# Nanobody substitutions against a Eubacterium HPt domain-containing protein

Target, an HPt domain-containing protein from Eubacterium (possibly a single domain of it): MNQKKMLMAGIDTCDGIQRFGGNKQLYEKFLYGFLSDPNYSIMLNAINKCDTSSAFQAAHALKGIAGNLSLIELYKNIVPLVELLRNNSTENVNFVLDPVKNSYKAIFDALSE

Starting binder, a 120-residue nanobody (VHH): QWQLVESGGGLVQAGGSLRLSCTASGFTVSDALMGWYRQTAGNEREWVALILFNGNLLYADSVKGRFTISRDNAKNTVYLQMNSLKPEDTAVYYCTAIVLITPYTDETYWGQGTPVTVSS

Structure prediction before any mutation:
Amino acid sequence: MNQKKMLMAGIDTCDGIQRFGGNKQLYEKFLYGFLSDPNYSIMLNAINKCDTSSAFQAAHALKGIAGNLSLIELYKNIVPLVELLRNNSTENVNFVLDPVKNSYKAIFDALSE
Amino acid sequence: QWQLVESGGGLVQAGGSLRLSCTASGFTVSDALMGWYRQTAGNEREWVALILFNGNLLYADSVKGRFTISRDNAKNTVYLQMNSLKPEDTAVYYCTAIVLITPYTDETYWGQGTPVTVSS
């Protein structure tokens, strides 16, 4: 696992390993498991349907996962989206959603290579 | 001891203007997601305006074109300029800050609220 490559994708692997008690193999198992997490797709579908309750639940779950895995750019970018959805609003959602999409794609691409 | 101190509320006639201020201590406003919420009697609080981490501004539909949120980093202060006020803008206005404590945790701080009354 290349620390510089991961950090450029918004993944702080040094911090992530520390959060897993220094267990690099366990951290990597959960990190690569992120590729299979459904919350990003659930969130996007719910936003498209203007279902802010489902969108909030998925976004909130995704934020928690990002915090646990030290996905620092995704975490930072999803905070305002979670707040907008918490208040049942999709107004101007693309301003907050586009950075989340970009962060997610960067992580997904780095982990898939 | 992170604090938000609000000021500028009061009584104003419809069509008038007010400027709310929110001064932060313990953290830098440019490093936080700053915003304003309001609450009318008997209702849930509602979002009014946000300054995102990257500086982009968002407004609720009900206030677009009339309200402006801004930030003065030198004074560590966020403002809400409220123009063309209507009786339905009557509410208690709360300043909020979401602060990243670490790159992967955050905390939310609220001011005490500043009441605004718009008379017809």
């Amino acid at each position: 696992m290349n620390q510089k490559k991961m950090l450029m994708a918004g993944i702080d692997t040094c911090d992530g390993i520390q959060r897993f008690g220094g267990n690099k193999q366990l951290y990597e198992k959960f990190l690569y498991g992120f590729l299979s997490d459904p919350n990003y797709s659930i969130m996007l579908n719910a936003i498209n349907k203007c279902d802010t309750s489902s969108a909030f639940q998925a976004a909130h779950a995704l934020k928690g996962i990002a915090g646990n895995l030290s996905l620092i750019e995704l975490y930072k970018n999803i905070v305002p989206l979670v707040e907008l959805l918490r208040n049942n609003s999709t107004e101007n959602v693309n301003f907050v959603l586009d950075p989340v999409k970009n962060s997610y794609k960067a992580i997904f691409d780095a982990l898939s290579e | 001891q992170w604090q938000l101190v609000e000021s500028g509320g009061g009584l104003v006639q419809a069509g008038g203007s007010l400027r709310l201020s929110c001064t932060a201590s313990g953290f830098t406003v440019s490093d936080a997601l700053m915003g304003w919420y309001r609450q009318t009697a008997g209702n849930e609080r509602e979002w009014v305006a946000l300054i995102l981490f990257n500086g982009n501004l968002l407004y609720a539909d009900s206030v677009k074109g009339r309200f402006t949120i801004s930030r003065d980093n030198a004074k560590n202060t966020v403002y809400l300029q409220m123009n063309s006020l209507k009786p339905e803008d009557t509410a208690v206005y709360y300043c909020t800050a979401i602060v990243l404590i670490t790159p992967y945790t955050d905390e939310t701080y609220w001011g005490q609220g500043t009441p605004v009354t718009v008379s017809s």

The site was largely helical, running from target K63 through I72, Y75, P80 and N87 to F95 and V96, with R19 and the loop residue E91 also taking part. The binder met it with all three complementarity-determining regions (CDRs) and part of its framework. Residues are numbered sequentially along each chain, without an antibody numbering scheme.

All structures and binding effects described here were computed, and none was measured. Each round tested a substitution on the baseline, the best design up to that point.

## Round 1: T105S

Binder T105 in CDR3, which only grazed target Y75, became serine. The variant ranked about the same as the starting design, which remained the baseline. Serine made the same marginal contact, suggesting that threonine's methyl group contributed little.

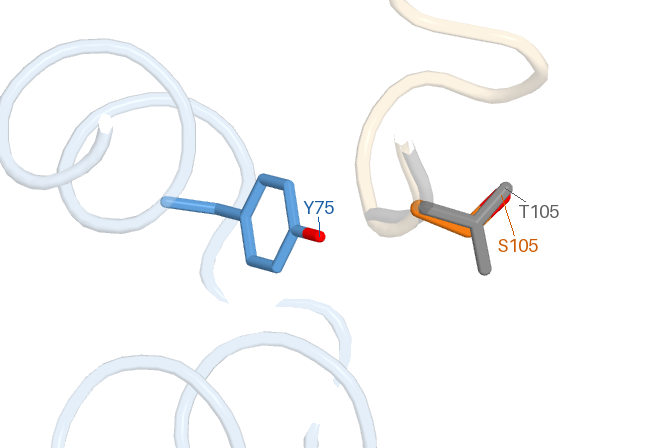
T105S beside target Y75, with the old side chain in gray, the new one in orange and the target in blue. These views use one predicted model apiece and draw its polar contacts as dashes; the text follows the consensus of the predictions, so the two can differ.

## Round 2: D106Y

Tyrosine replaced binder D106, a CDR3 residue that formed a salt bridge with target K63 and hydrogen bonded to target Y75 through both side chain and backbone. Predicted binding was reduced, and the aspartate stayed. The variant could not be placed reliably on the target, so its contacts were unknown. Losing the negative charge that paired with K63 was a plausible cause, as was the added bulk.

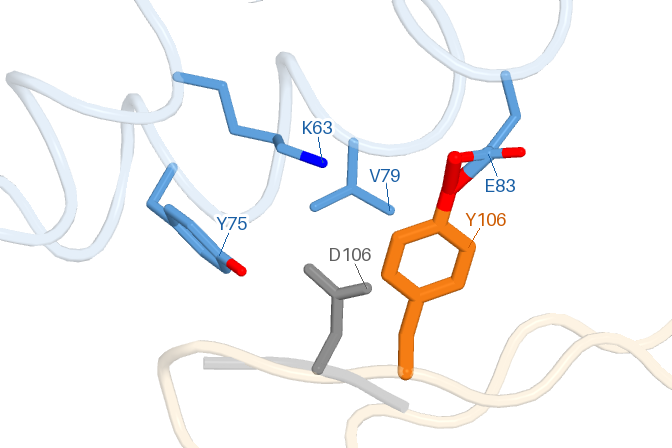
D106Y with target K63, Y75, V79 and E83.

## Round 3: Y104V

Binder Y104 in CDR3 was changed to valine. The tyrosine had rested against target D15, R19, G67, I72 and Y75, with a hydrogen bond to D15 and a backbone hydrogen bond to Y75. The variant ranked far better and became the baseline.

Valine gave up D15 and R19, kept G67, I72 and Y75 along with the backbone bond, and added target S70. A compact nonpolar side chain probably fitted the surface around G67 and I72 better than a long ring reaching toward charged residues. A hydrogen bond near solvent can be worth little, because water competes for both partners.

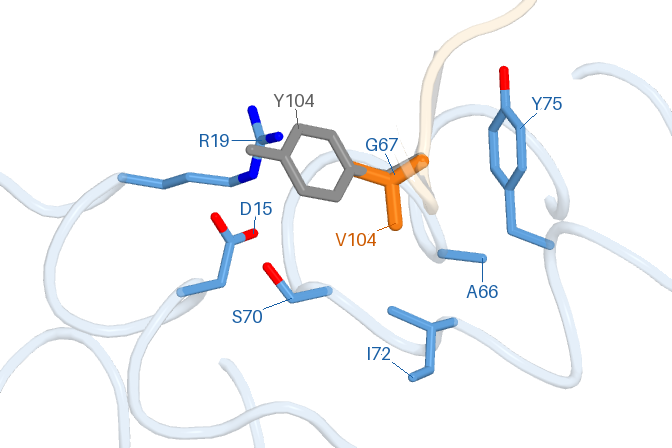
Y104V with target D15, R19, G67, S70, I72 and Y75.

## Round 4: V104M

The binder's new V104, seated against target G67, S70, I72 and Y75, was exchanged for methionine. This was expected to reduce affinity sharply, so valine was retained.

Methionine extended to target D15 and R19. It kept the backbone hydrogen bond to Y75 but no longer lay against that residue, and binder D106 lost its own backbone bond to Y75. Being nonpolar was apparently insufficient, and the extra length may have shifted this stretch of CDR3.

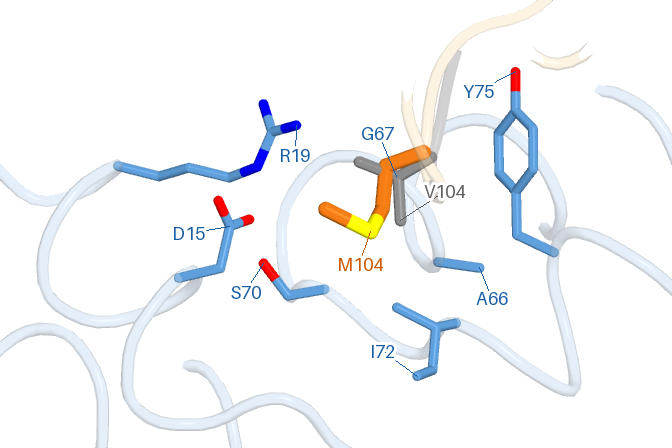
V104M with target D15, R19, G67, S70, I72 and Y75.

## Round 5: T105S

Serine again replaced binder T105, now alongside V104, where the threonine still only brushed target Y75. Predicted binding was essentially unchanged, and the substitution was not carried forward. S105 remained at the fringe of the interface. Framework Y37 of the binder gained a hydrogen bond to target N87, with no evident benefit to the ranking.

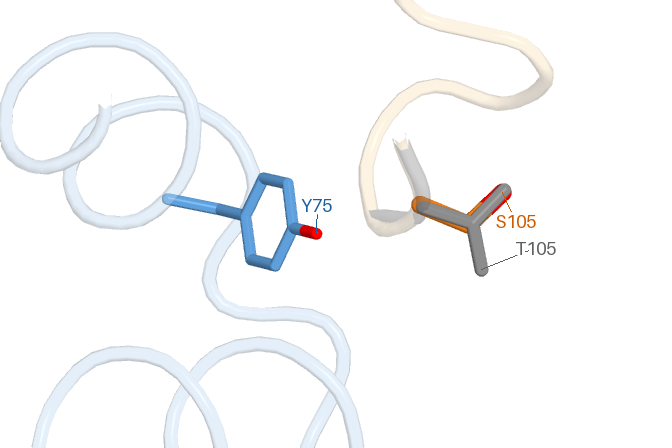
T105S next to target Y75.

## Round 6: F53D

Binder F53 in CDR2, whose ring lay across target K76, V79 and P80, became aspartate. The design ranked worse than the baseline and was set aside. D53 found no stable partner, not even a salt bridge with K76, although binder Y37 gained the hydrogen bond to target N87. An unpaired charge beside the nonpolar V79 and P80 may have been costly.

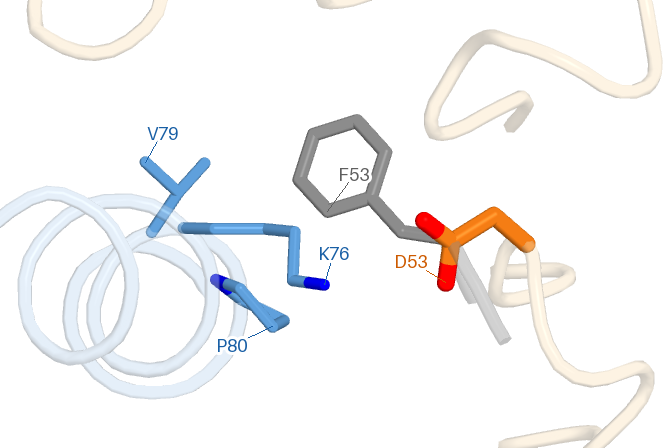
F53D with target K76, V79 and P80.

## Round 7: F53T

The same binder phenylalanine, in contact with target K76, V79 and P80, was next changed to threonine. Predicted binding improved, making Y104V/F53T the baseline.

Like aspartate, threonine made no persistent contact with the target. Elsewhere, binder L33 reached target E83, binder Y37 settled against target N87 and hydrogen bonded to it, and binder I98 lost target V79. A small neutral residue may have let the nanobody reseat without the penalty of a charge. The Y37 bond was unlikely to explain the gain alone, since it had also appeared with T105S and F53D.

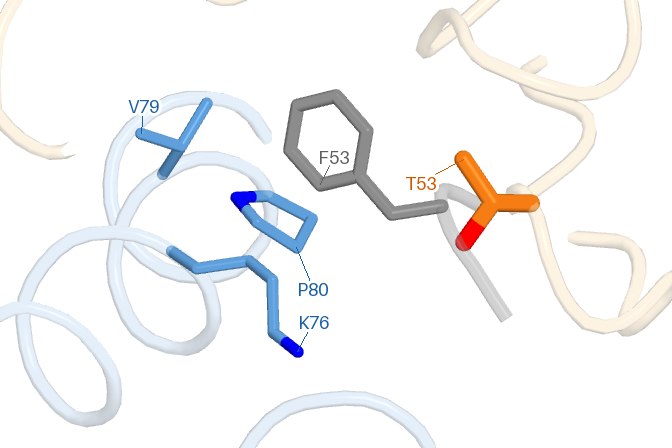
F53T with target K76, V79 and P80.

## Round 8: L52Y

Tyrosine was introduced at binder L52 in CDR2, which by now leaned on target F95 and V96. The variant ranked far worse, and leucine was kept. No trustworthy binding arrangement emerged to show why. One possibility was that this hydrophobic patch could not accommodate a larger, rigid ring with a polar tip.

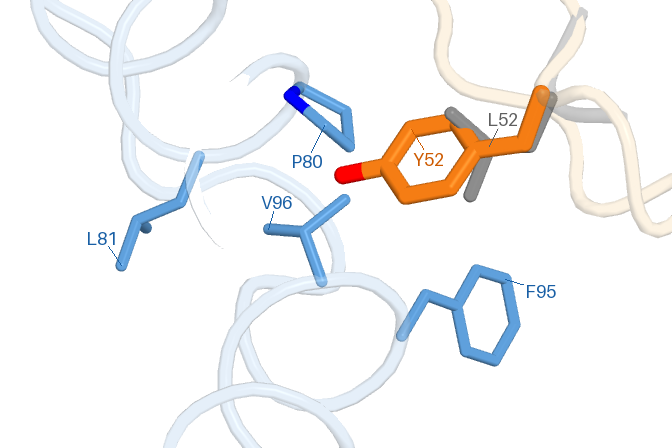
L52Y laid onto the earlier design's pose, with target P80, L81, F95 and V96.

## Round 9: V104R

Arginine took the place of binder V104, which touched target G67, S70, I72 and Y75. Predicted binding fell steeply, leaving the baseline as it was.

R104 formed a salt bridge with target D15 but also brought its positive charge close to target R19. The backbone bond to Y75 survived, while the packing against I72 and Y75 disappeared and binder L52 lost target F95. The new ion pair probably could not repay the repulsion and the lost nonpolar contact.

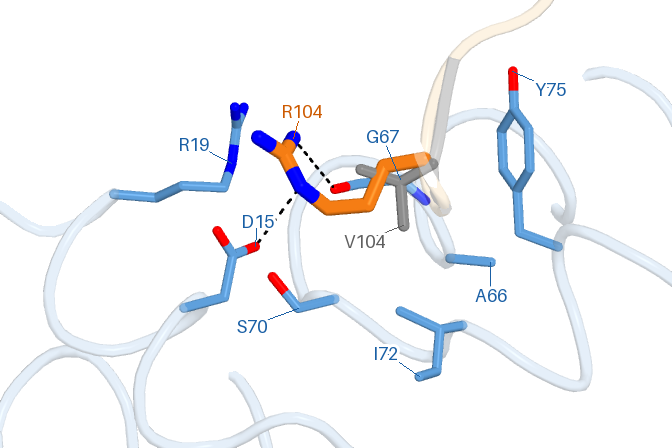
V104R with target D15, R19, G67, S70, I72 and Y75.

## Round 10: V104Y

Binder V104, still on the target's G67, S70, I72 and Y75 patch, was returned to the original tyrosine with T53 present. The reversion ranked far worse and was dropped.

Tyrosine hydrogen bonded to target D12 and touched D15, R19, S70 and I72, but it lost G67 and Y75, including the backbone bond. Binder L52 again parted from target F95. As in round 3, reaching toward the charged residues seemed a poor trade for a close local fit.

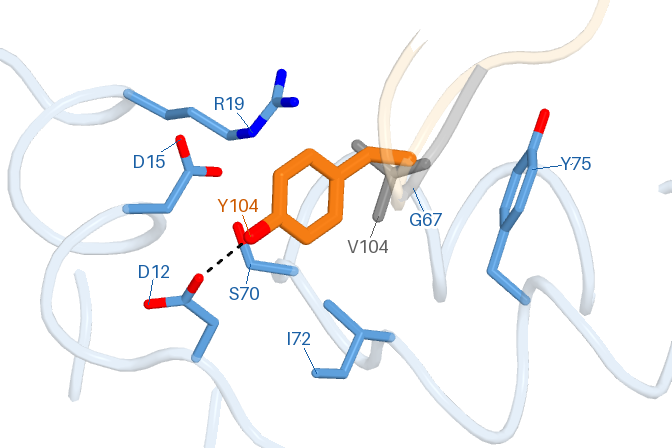
V104Y with target D12, D15, R19, G67, S70, I72 and Y75.

## Round 11: I98W

Binder I98 in CDR3, which rested against target E83, was enlarged to tryptophan. A large loss of affinity was predicted, so isoleucine remained. The modelled complex was too uncertain for new contacts to be read. The indole may simply have been too large for the space against the target helix.

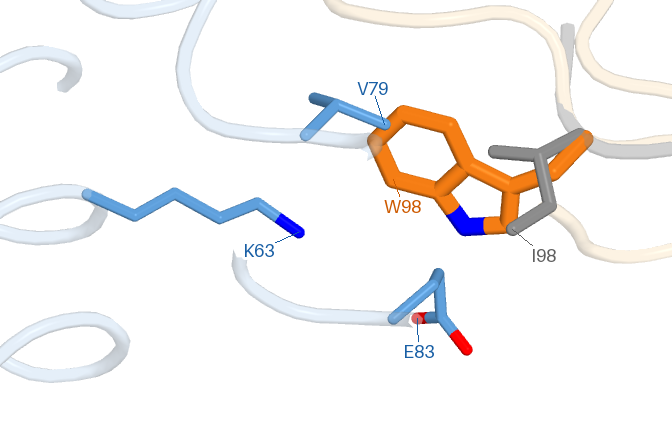
I98W laid onto the earlier design's pose, with target K63, V79 and E83.

## Round 12: L33R

In CDR1, binder L33 touched target P80 and E83 and was changed to arginine. This design ranked far below the baseline and was discarded. Although E83 offered a possible salt bridge, no dependable pose was found. A long, charged side chain was perhaps hard to bury where leucine had met the proline ring.

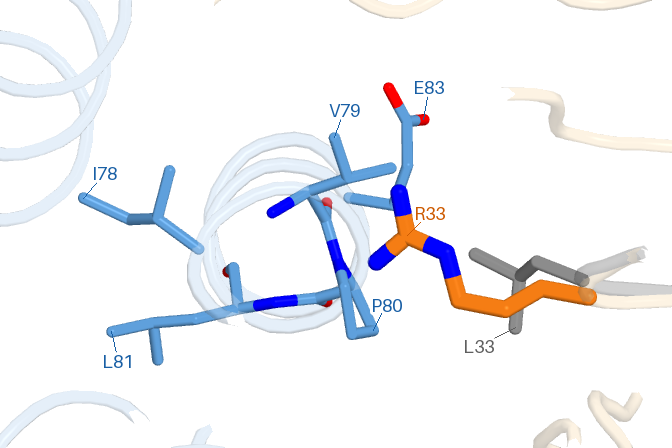
L33R laid onto the earlier design's pose, with target I78, V79, P80, L81 and E83.

## Round 13: N56T

Threonine replaced binder N56, a CDR2 residue lying against target F95. Predicted binding was greatly reduced, and asparagine stayed. T56 still touched F95, but binder L52 lost both F95 and V96. The damage therefore looked indirect, possibly because the branched side chain altered the shape of CDR2.

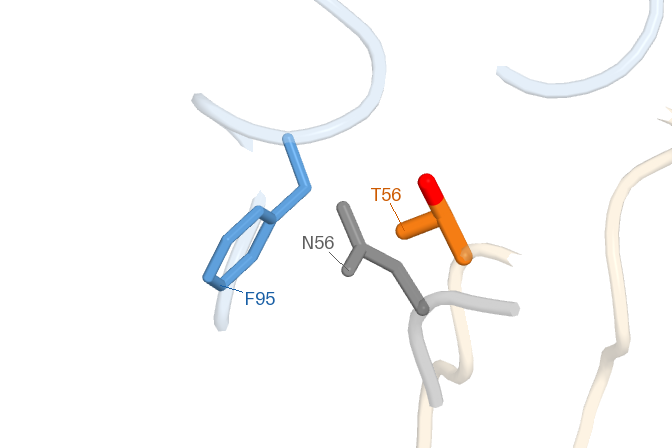
N56T beside target F95.

## Round 14: L100I

Binder L100 in CDR3, which contacted target Y75 and K76, was swapped for its isomer isoleucine. The substitution was expected to reduce affinity markedly and was not adopted.

I100 only skimmed target Y75 and V79, and binder V104 lost its packing against target I72 and Y75. Moving the branch point nearer the backbone probably spoiled the side chain's reach and disturbed the neighbouring loop, even though size and hydrophobicity hardly changed.

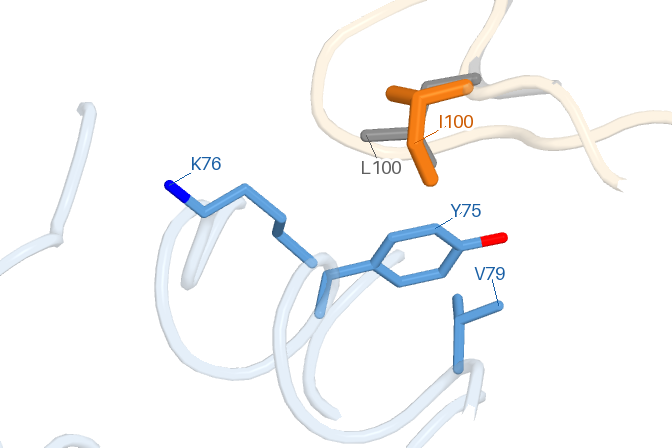
L100I with target Y75, K76 and V79.

## Round 15: N56L

Binder N56, next to the ring of target F95, was this time changed to leucine. The variant ranked far worse, and the baseline held. Leucine maintained the F95 contact, yet binder L52 again came away from target F95 and V96. With a polar and a nonpolar replacement giving the same pattern, asparagine seemed to support the loop conformation that positioned L52. It adopts some turn geometries more readily than most residues do.

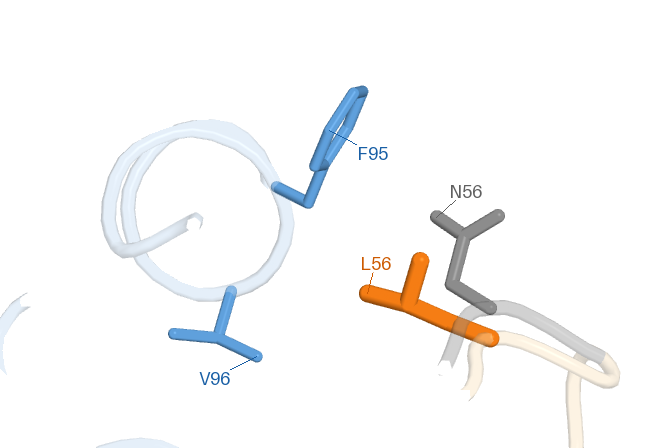
N56L with target F95 and V96.

## Round 16: V104T

Threonine was placed at binder V104, exchanging a methyl for a hydroxyl at the contact with target G67, S70, I72 and Y75. Predicted binding dropped substantially, so valine was kept.

T104 hydrogen bonded to target R19 and retained G67, S70 and I72, but lost both the packing and the backbone bond with Y75. The binder's framework contacts also changed. Y37 left target N87 for a hydrogen bond to E83, while W47 lost target S89 and gained hydrogen bonds involving backbone atoms with E83 and N87. Because threonine is close to valine in shape, the result suggested that nonpolar character mattered here as well as size.

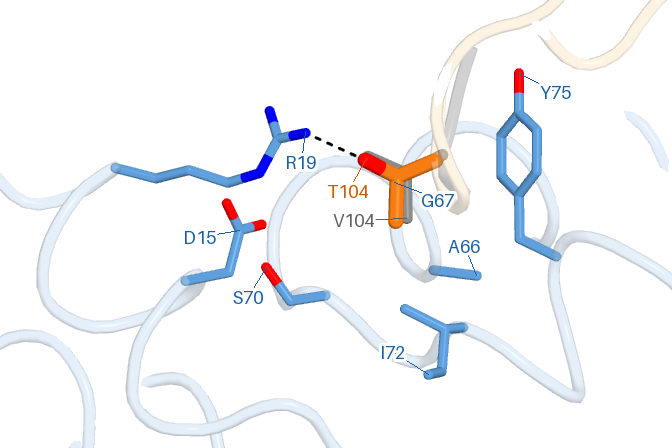
V104T with target D15, R19, G67, S70, I72 and Y75.

## Round 17: D106W

Tryptophan replaced binder D106, which held a salt bridge to target K63 and a hydrogen bond to target Y75. The design ranked far worse and was not kept. As with tyrosine at this position, the binding geometry was uncertain. Both substitutions removed a charge and added a large ring, so those likely causes could not be separated.

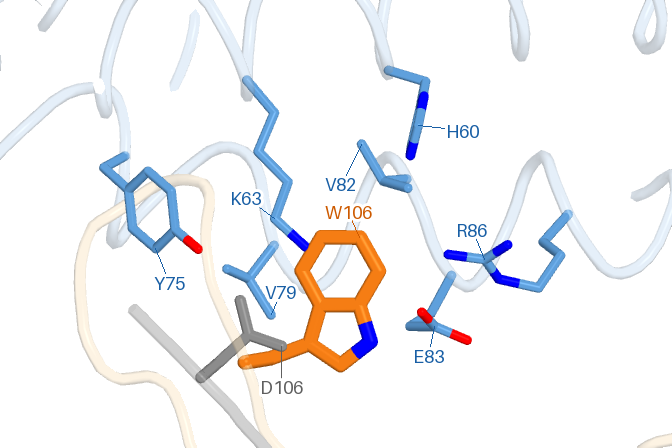
D106W laid onto the earlier design's pose, with target residues including K63, Y75, V79 and E83.

## The final design

The best design overall was Y104V/F53T, which ranked far better than the start and had a confidently predicted interface.

Final sequence: QWQLVESGGGLVQAGGSLRLSCTASGFTVSDALMGWYRQTAGNEREWVALILTNGNLLYADSVKGRFTISRDNAKNTVYLQMNSLKPEDTAVYYCTAIVLITPVTDETYWGQGTPVTVSS

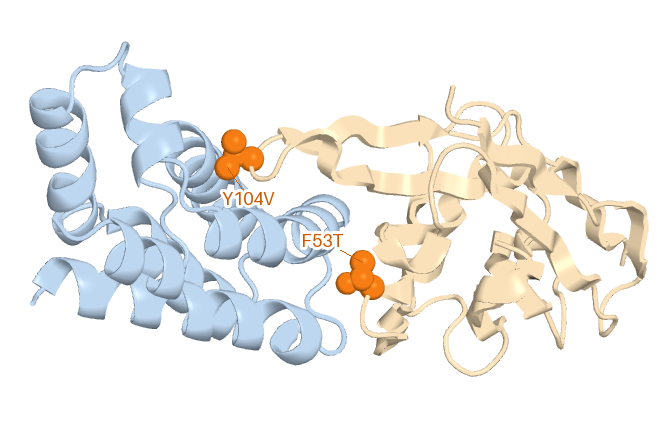
The whole final complex, with the target in pale blue, the binder in pale orange and the side chains changed by Y104V/F53T as orange spheres.

## What this target wants from a binder

The predictions favored a CDR3 fitted closely around target Y75. Binder position 104 did best with compact, nonpolar valine against target G67, S70, I72 and Y75. Longer or more polar residues engaged the target's charged surface around R19, and all ranked far worse. Nearby on the binder, leucine was preferred at 100 against target Y75 and K76, and aspartate at 106 opposite target K63, while 105 accepted either threonine or serine.

In CDR2, the favored arrangement had binder L52 on target F95 and V96, apparently supported by binder N56. Small, neutral threonine at 53 outranked both phenylalanine and aspartate despite having no lasting contact. Binder L33 and I98 covered the target helix around P80 and E83. The binder's Y37, W47, L58 and K64 extended the interface over target L84, N87 and E91, but were never varied.

The predictions argued against large aromatics at binder positions 52, 98 and 106, arginine at 33, aspartate at 53, and threonine or leucine at 56. Even the conservative L100I and V104T were costly, and new hydrogen bonds or a salt bridge did not make up for losing the modelled fit against target Y75.